# Substitutions in a minibinder against RimM

The target was ribosome maturation factor RimM from Betaproteobacteria.

Target sequence: MGRVAGAYGVRGWIRVVVDDPEDLGRQTQWWVAGVERAVEEAKSHSGALLAKLQGVDDRGQAQALNGAPVELPRSRLPPLEQGRYYWADLVGLEVVNESGVVLGRVKALFSNGAHDVMELEAPDGGAGRLLPWVPSVVHAVDLERGRIEVQWGADW

Starting binder sequence: SPRELDFAQANYRRNFRHLKKYQKSLKKSKKKLKKYTRKLKKAKSKKNKKDYGRKVATQIDIVTAFSEFVVTDKKQLKEEKKEIKALKAA

The two are predicted to dock like this:
Amino acid sequence: MGRVAGAYGVRGWIRVVVDDPEDLGRQTQWWVAGVERAVEEAKSHSGALLAKLQGVDDRGQAQALNGAPVELPRSRLPPLEQGRYYWADLVGLEVVNESGVVLGRVKALFSNGAHDVMELEAPDGGAGRLLPWVPSVVHAVDLERGRIEVQWGADW
Amino acid sequence: SPRELDFAQANYRRNFRHLKKYQKSLKKSKKKLKKYTRKLKKAKSKKNKKDYGRKVATQIDIVTAFSEFVVTDKKQLKEEKKEIKALKAA
């Protein structure tokens, strides 16, 4: 459950504050101010959840929703196409490099619209690493074993 | 609204800290690209040529990705600064 925290930009994007932005961000329908609305696009960037809702096309419309509750339709998770993953399913997975070294666990994912980056939690709780989500780095996702296999030097 | 302004300012500060992390990662990745390029140029064995060639290719992709994150995040921070200014004027 979350709330609209304001408009983002001038084209109708909204900011959403929520405890689990990965779960909310992968839904295609939200209840916003008691109205079911299609989510055209949602993304995390620099720790914020941003969304473009159908029919909310300018800043005034987005600002009118400020403070409104955002709720999820219960038990409605669409099947994903091959090669795509819910970010909620990636958070917490163990990241292992080509030499078998555990680099950490996925703490969060961020997107700029063109690229995704995964932030790792260091095994000792220190500063995490940033790994870009590109095919030359991310080689495999094994949800059954809870691992992501990467090309990444342990000395990086 | 004061609450809206506070959120926008906190969000700007968070995004600015993330930009700094992307810039550091980009600088490190460029340094590694130079290092592996030199090692590839000096490599004599077939195994080392293959190994450093792979590292160079991967590092190019890493530099590209972080470069685009820096560009995109700078644009987003610019828009957020305009929003803060507008909220202060209201």

All structures and effects on binding described here were computed predictions, not laboratory measurements.

## A65K

With A65K, the binder was predicted to be looser than the starting design, which remained the working design. A65, on the binder's second helix, had rested against target H115 and P132. The lysine variant could not be placed reliably, but a long, charged side chain plausibly did not fit where a methyl group had sufficed.

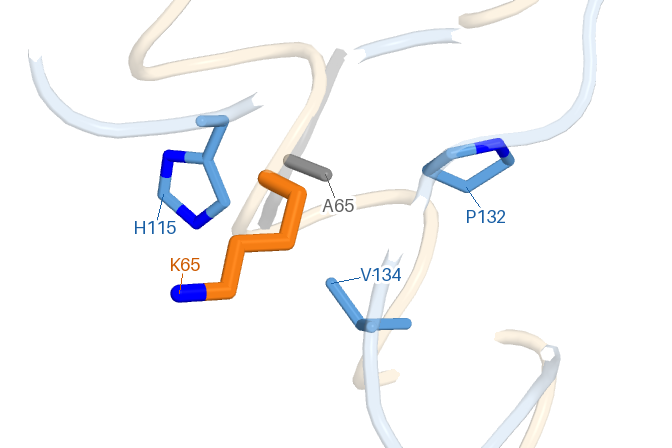
A65K overlaid on the earlier pose, with the old side chain in gray, the new one in orange, and target H115, P132 and V134 in blue. Here and below, any dashes link polar atoms that lie close in one sampled model; the text goes by what most predictions agree on, which may be fewer bonds.

## F66D

The binder with F66D was predicted to underperform the working design and was set aside. The second-helix phenylalanine had covered target L130 and P132, whereas the variant yielded no dependable pose. Aspartate presumably both removed nonpolar surface and brought an unpaired charge to this hydrophobic patch.

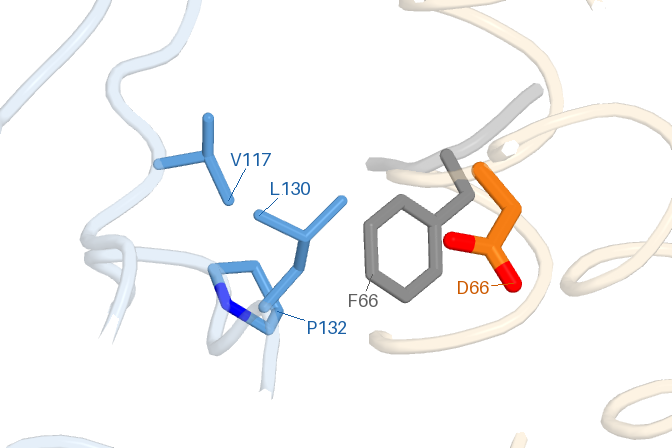
F66D overlaid on the earlier pose, with target V117, L130 and P132.

## Q76A

Once Q76A was introduced, the binder was predicted to bind far more tightly, and it became the working design. Neither residue at this second-helix position held a consistent target contact. The pose shifted, however: target W156 lost binder S29 but gained packing from binder Y36 and T58, plus a hydrogen bond from that tyrosine. Better enclosure of the tryptophan may have contributed, although the contacts did not explain how the substitution caused it.

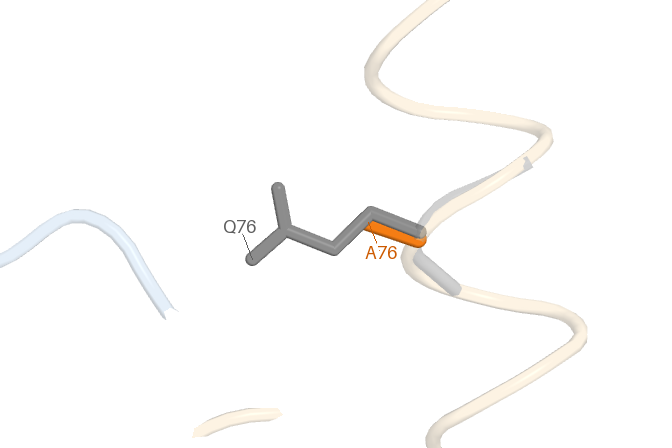
Q76A, with the old binder overlaid on the new pose and no target residue near enough to draw.

## Q59L

The Q59L variant was modelled as tighter than the working design and replaced it. Both side chains lay against target W156 from the second helix, and leucine may have suited the indole ring better than a flexible polar amide did. As the pose moved, binder K32 and K35 made polar contacts with target D155, and binder Y22 reached target V117. Other contacts lapsed, including the hydrogen bond from binder Y36 to target W156.

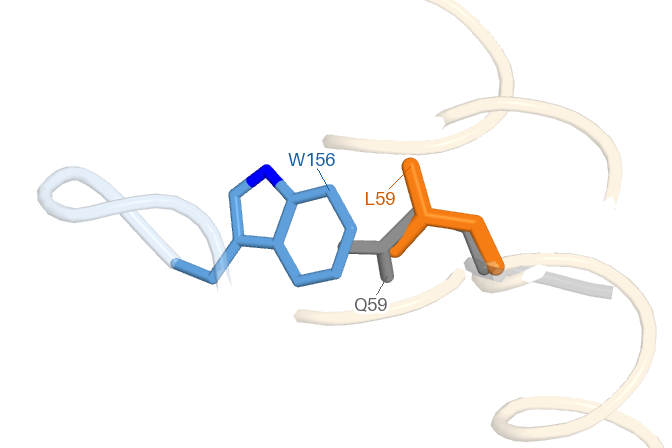
Q59L beside target W156, with the old binder overlaid on the new pose.

## S25A, K32N and A76Q

The binder with S25A, K32N and A76Q was predicted to outbind the working design, and all three were carried forward. On the first helix, A25 only grazed target L130, as serine had. Binder N32 stayed against target W156 but lacked the lysine's salt bridge to target D155 and its hydrogen bond to that residue's backbone.

On the second helix, the restored Q76 brushed target N112. In the shifted pose, binder A65 regained target H115, while binder F69 exchanged target D116 for S111 and a backbone hydrogen bond with N112. No single substitution could be credited, but alanine at position 76 was evidently dispensable in this combination.

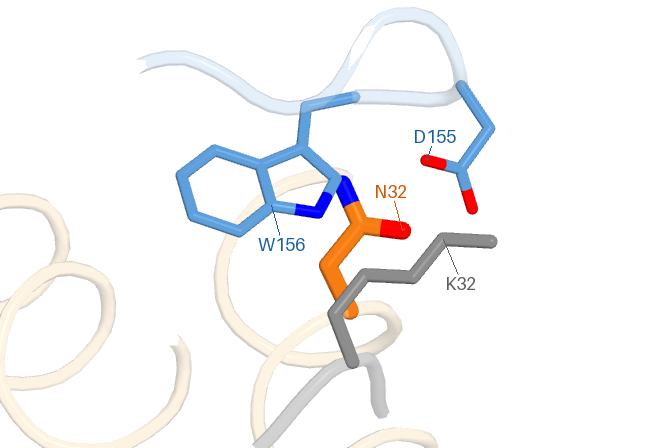
K32N with target D155 and W156.

## A10M

Once A10M was introduced, the binder was expected to bind about as before, and alanine was retained. Neither side chain at this first-helix position engaged the target consistently, despite a change of pose. Methionine's extra nonpolar surface apparently found no partner.

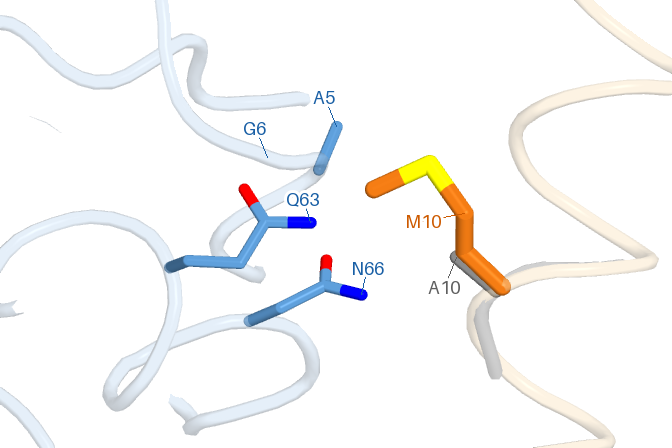
A10M near target A5, G6, Q63 and N66, with the old binder overlaid on the new pose.

## A25V

The A25V variant was computed to be looser than the working design and was dropped. Valine pressed more fully against target L130 than alanine had, but the pose moved, separating binder I62 from target P132 and binder F69 from target S111. A branched side chain here on the first helix may have acted as a wedge, improving one contact at the second helix's expense.

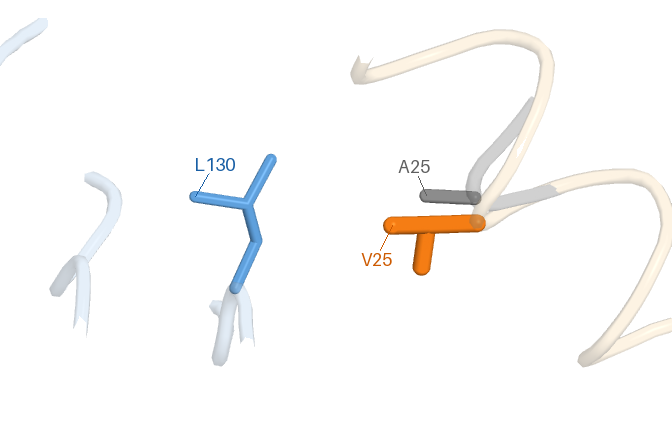
A25V with target L130.

## Y22V

The binder with Y22V was predicted to outbind the working design and took its place. Tyrosine had reached from the first helix to target V117 and L130, whereas valine met target F110. The pose changed, and binder F7, near the start of that helix, gained target Y8, W13 and K43. Replacing the bulky ring with a compact aliphatic group may have let the helix settle more favorably.

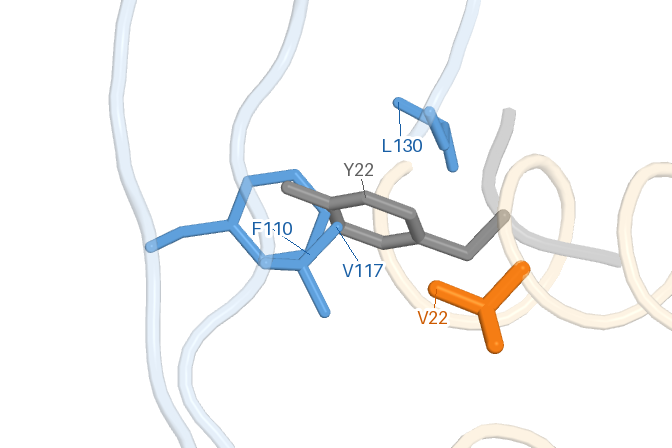
Y22V with target F110, V117 and L130.

## N32H

With N32H in place, predicted binding was much as before, so asparagine stayed. Histidine preserved this first-helix position's contact with target W156. Binder K28 lost its hold on that tryptophan and binder D73 its hydrogen bond to target N112, with no evident net cost.

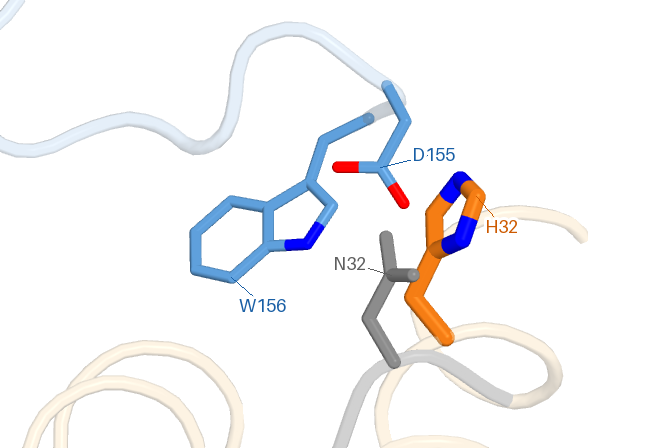
N32H with target D155 and W156.

## R3S

The R3S variant was modelled as on par with the working design and was not kept. Near the binder's amino terminus, arginine had lain against target H45 and S46. Serine touched only the histidine but also hydrogen-bonded to it, perhaps offsetting both its shorter reach and the lost contact between binder E80 and target V10.

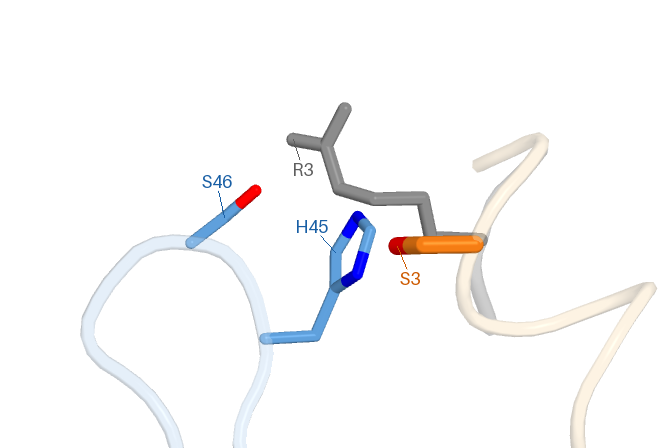
R3S with target H45 and S46.

## V22I, K35A and Y36E

The binder with V22I, K35A and Y36E was predicted to roughly match the working design, and none of these first-helix substitutions was retained. Isoleucine kept target F110 and added V117 and L130, although binder F66 lost target L131. Binder A35 gave up the salt bridge to target D155, while binder E36 lost the tyrosine's hydrogen bond and packing with that aspartate and only skimmed target W156. Gains and losses may have cancelled, or each may have been small.

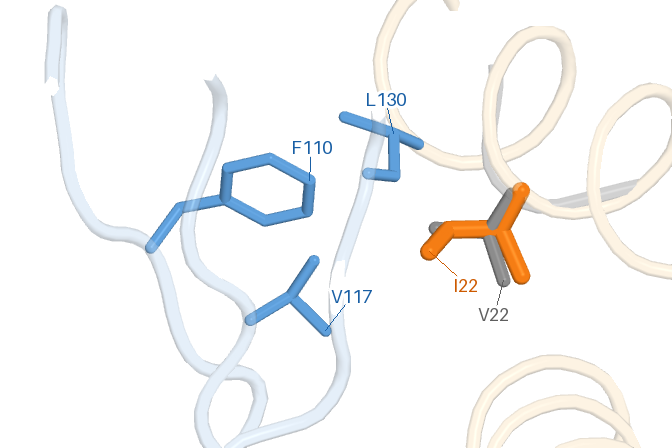
V22I with target F110, V117 and L130.

## L59H

Once L59H was introduced, the binder was expected to bind much as before, and leucine was kept. Histidine likewise lay against target W156 from the second helix. Binder Y36 switched its hydrogen bond from target D155 to W156, while binder N32 and T58 lost target W156 and Q151, respectively. Since a polar ring served about as well as leucine, packing shape may have mattered more than hydrophobicity alone.

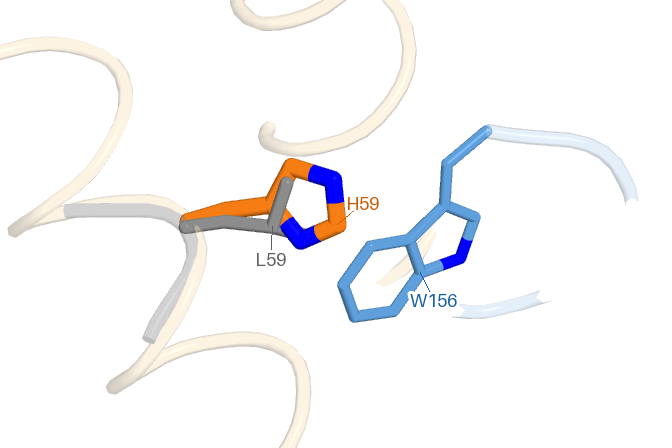
L59H with target W156.

## F7I

The F7I variant was computed to be about level with the working design, which stood. The first-helix phenylalanine had touched target Y8, W13, K43 and L50, whereas isoleucine made no lasting contact. Salt bridges from binder E4 to target R15 and binder D73 to target R11 also disappeared. The contacts did not explain the neutral outcome, although this region may simply have contributed little.

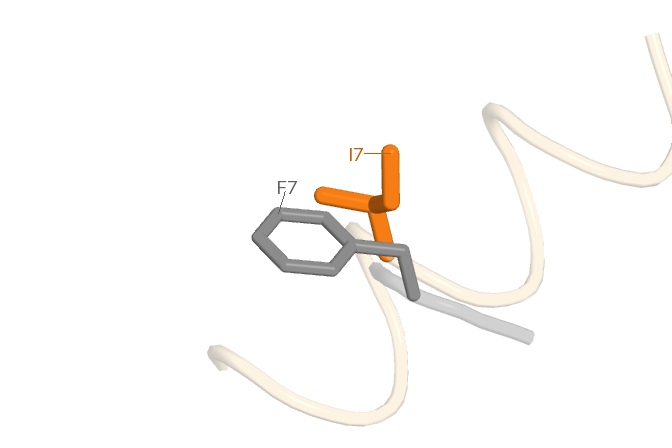
F7I, with the old binder overlaid on the new pose and no target residue within drawing range.

## H18R

The binder with H18R roughly matched the working design in predicted binding and was not taken further. Both side chains leaned on target F110 from the first helix, and no other contacts changed. Either flat group could apparently cover the aromatic ring, with no evident benefit from arginine's charge.

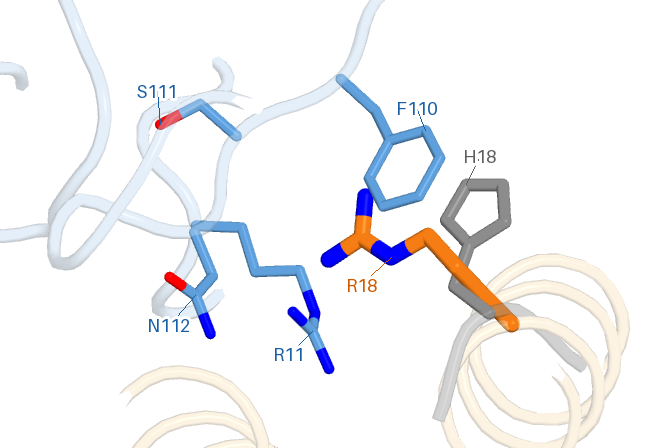
H18R with target R11, F110, S111 and N112.

## R3M

With R3M in place, modelled binding was about the same, and arginine remained. Methionine kept target H45 and traded S46 for L50, while binder E80 again lost target V10. Together with R3S, this suggested that the tip of the first helix accepted charged, polar and nonpolar residues alike.

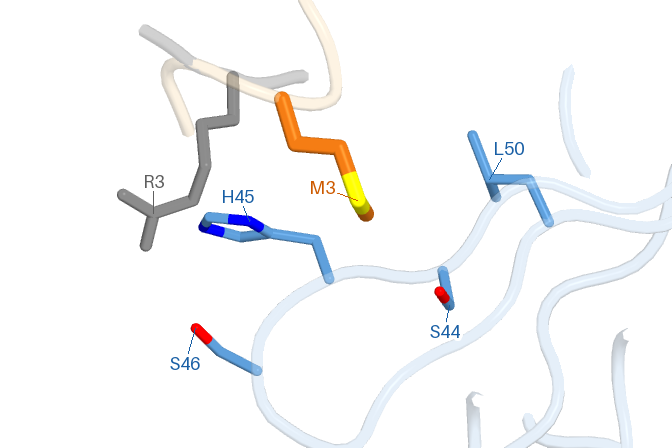
R3M with target S44, H45, S46 and L50.

## Y22V, S25A, K32N and Q59L together

The best design was the one reached with Y22V, and it was predicted to bind far more tightly than the start. It also carried S25A, K32N and Q59L, position 76 having returned to glutamine.

Final binder sequence: SPRELDFAQANYRRNFRHLKKVQKALKKSKKNLKKYTRKLKKAKSKKNKKDYGRKVATLIDIVTAFSEFVVTDKKQLKEEKKEIKALKAA

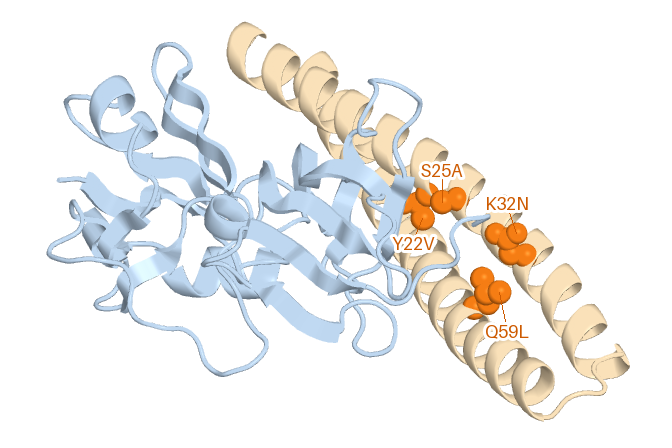
The final complex, with the target in pale blue, the binder in pale orange and side chains that differ from the start as orange spheres.

The predictions favored a nonpolar binder face over target F110, V117, L130 and P132. On the second helix, this meant a small A65 and an aromatic F66, flanked by I62 and F69, which made broad contacts but were never varied. On the first helix, it meant a compact aliphatic residue at position 22 and a small one at 25. Against target W156, leucine or histidine suited binder position 59, and asparagine or histidine position 32.

Polar contacts surrounded this core, including binder K21, D61 and E68 with target E119, S136 and H115, respectively, although their importance was untested. Binder positions 3, 7, 10 and 18 tolerated the substitutions tried without predicted gain. The predictions disfavored lysine at 65, aspartate at 66, valine at 25, tyrosine at 22 and glutamine at 59, suggesting that a binder should avoid charge and excess bulk over the central hydrophobic patch.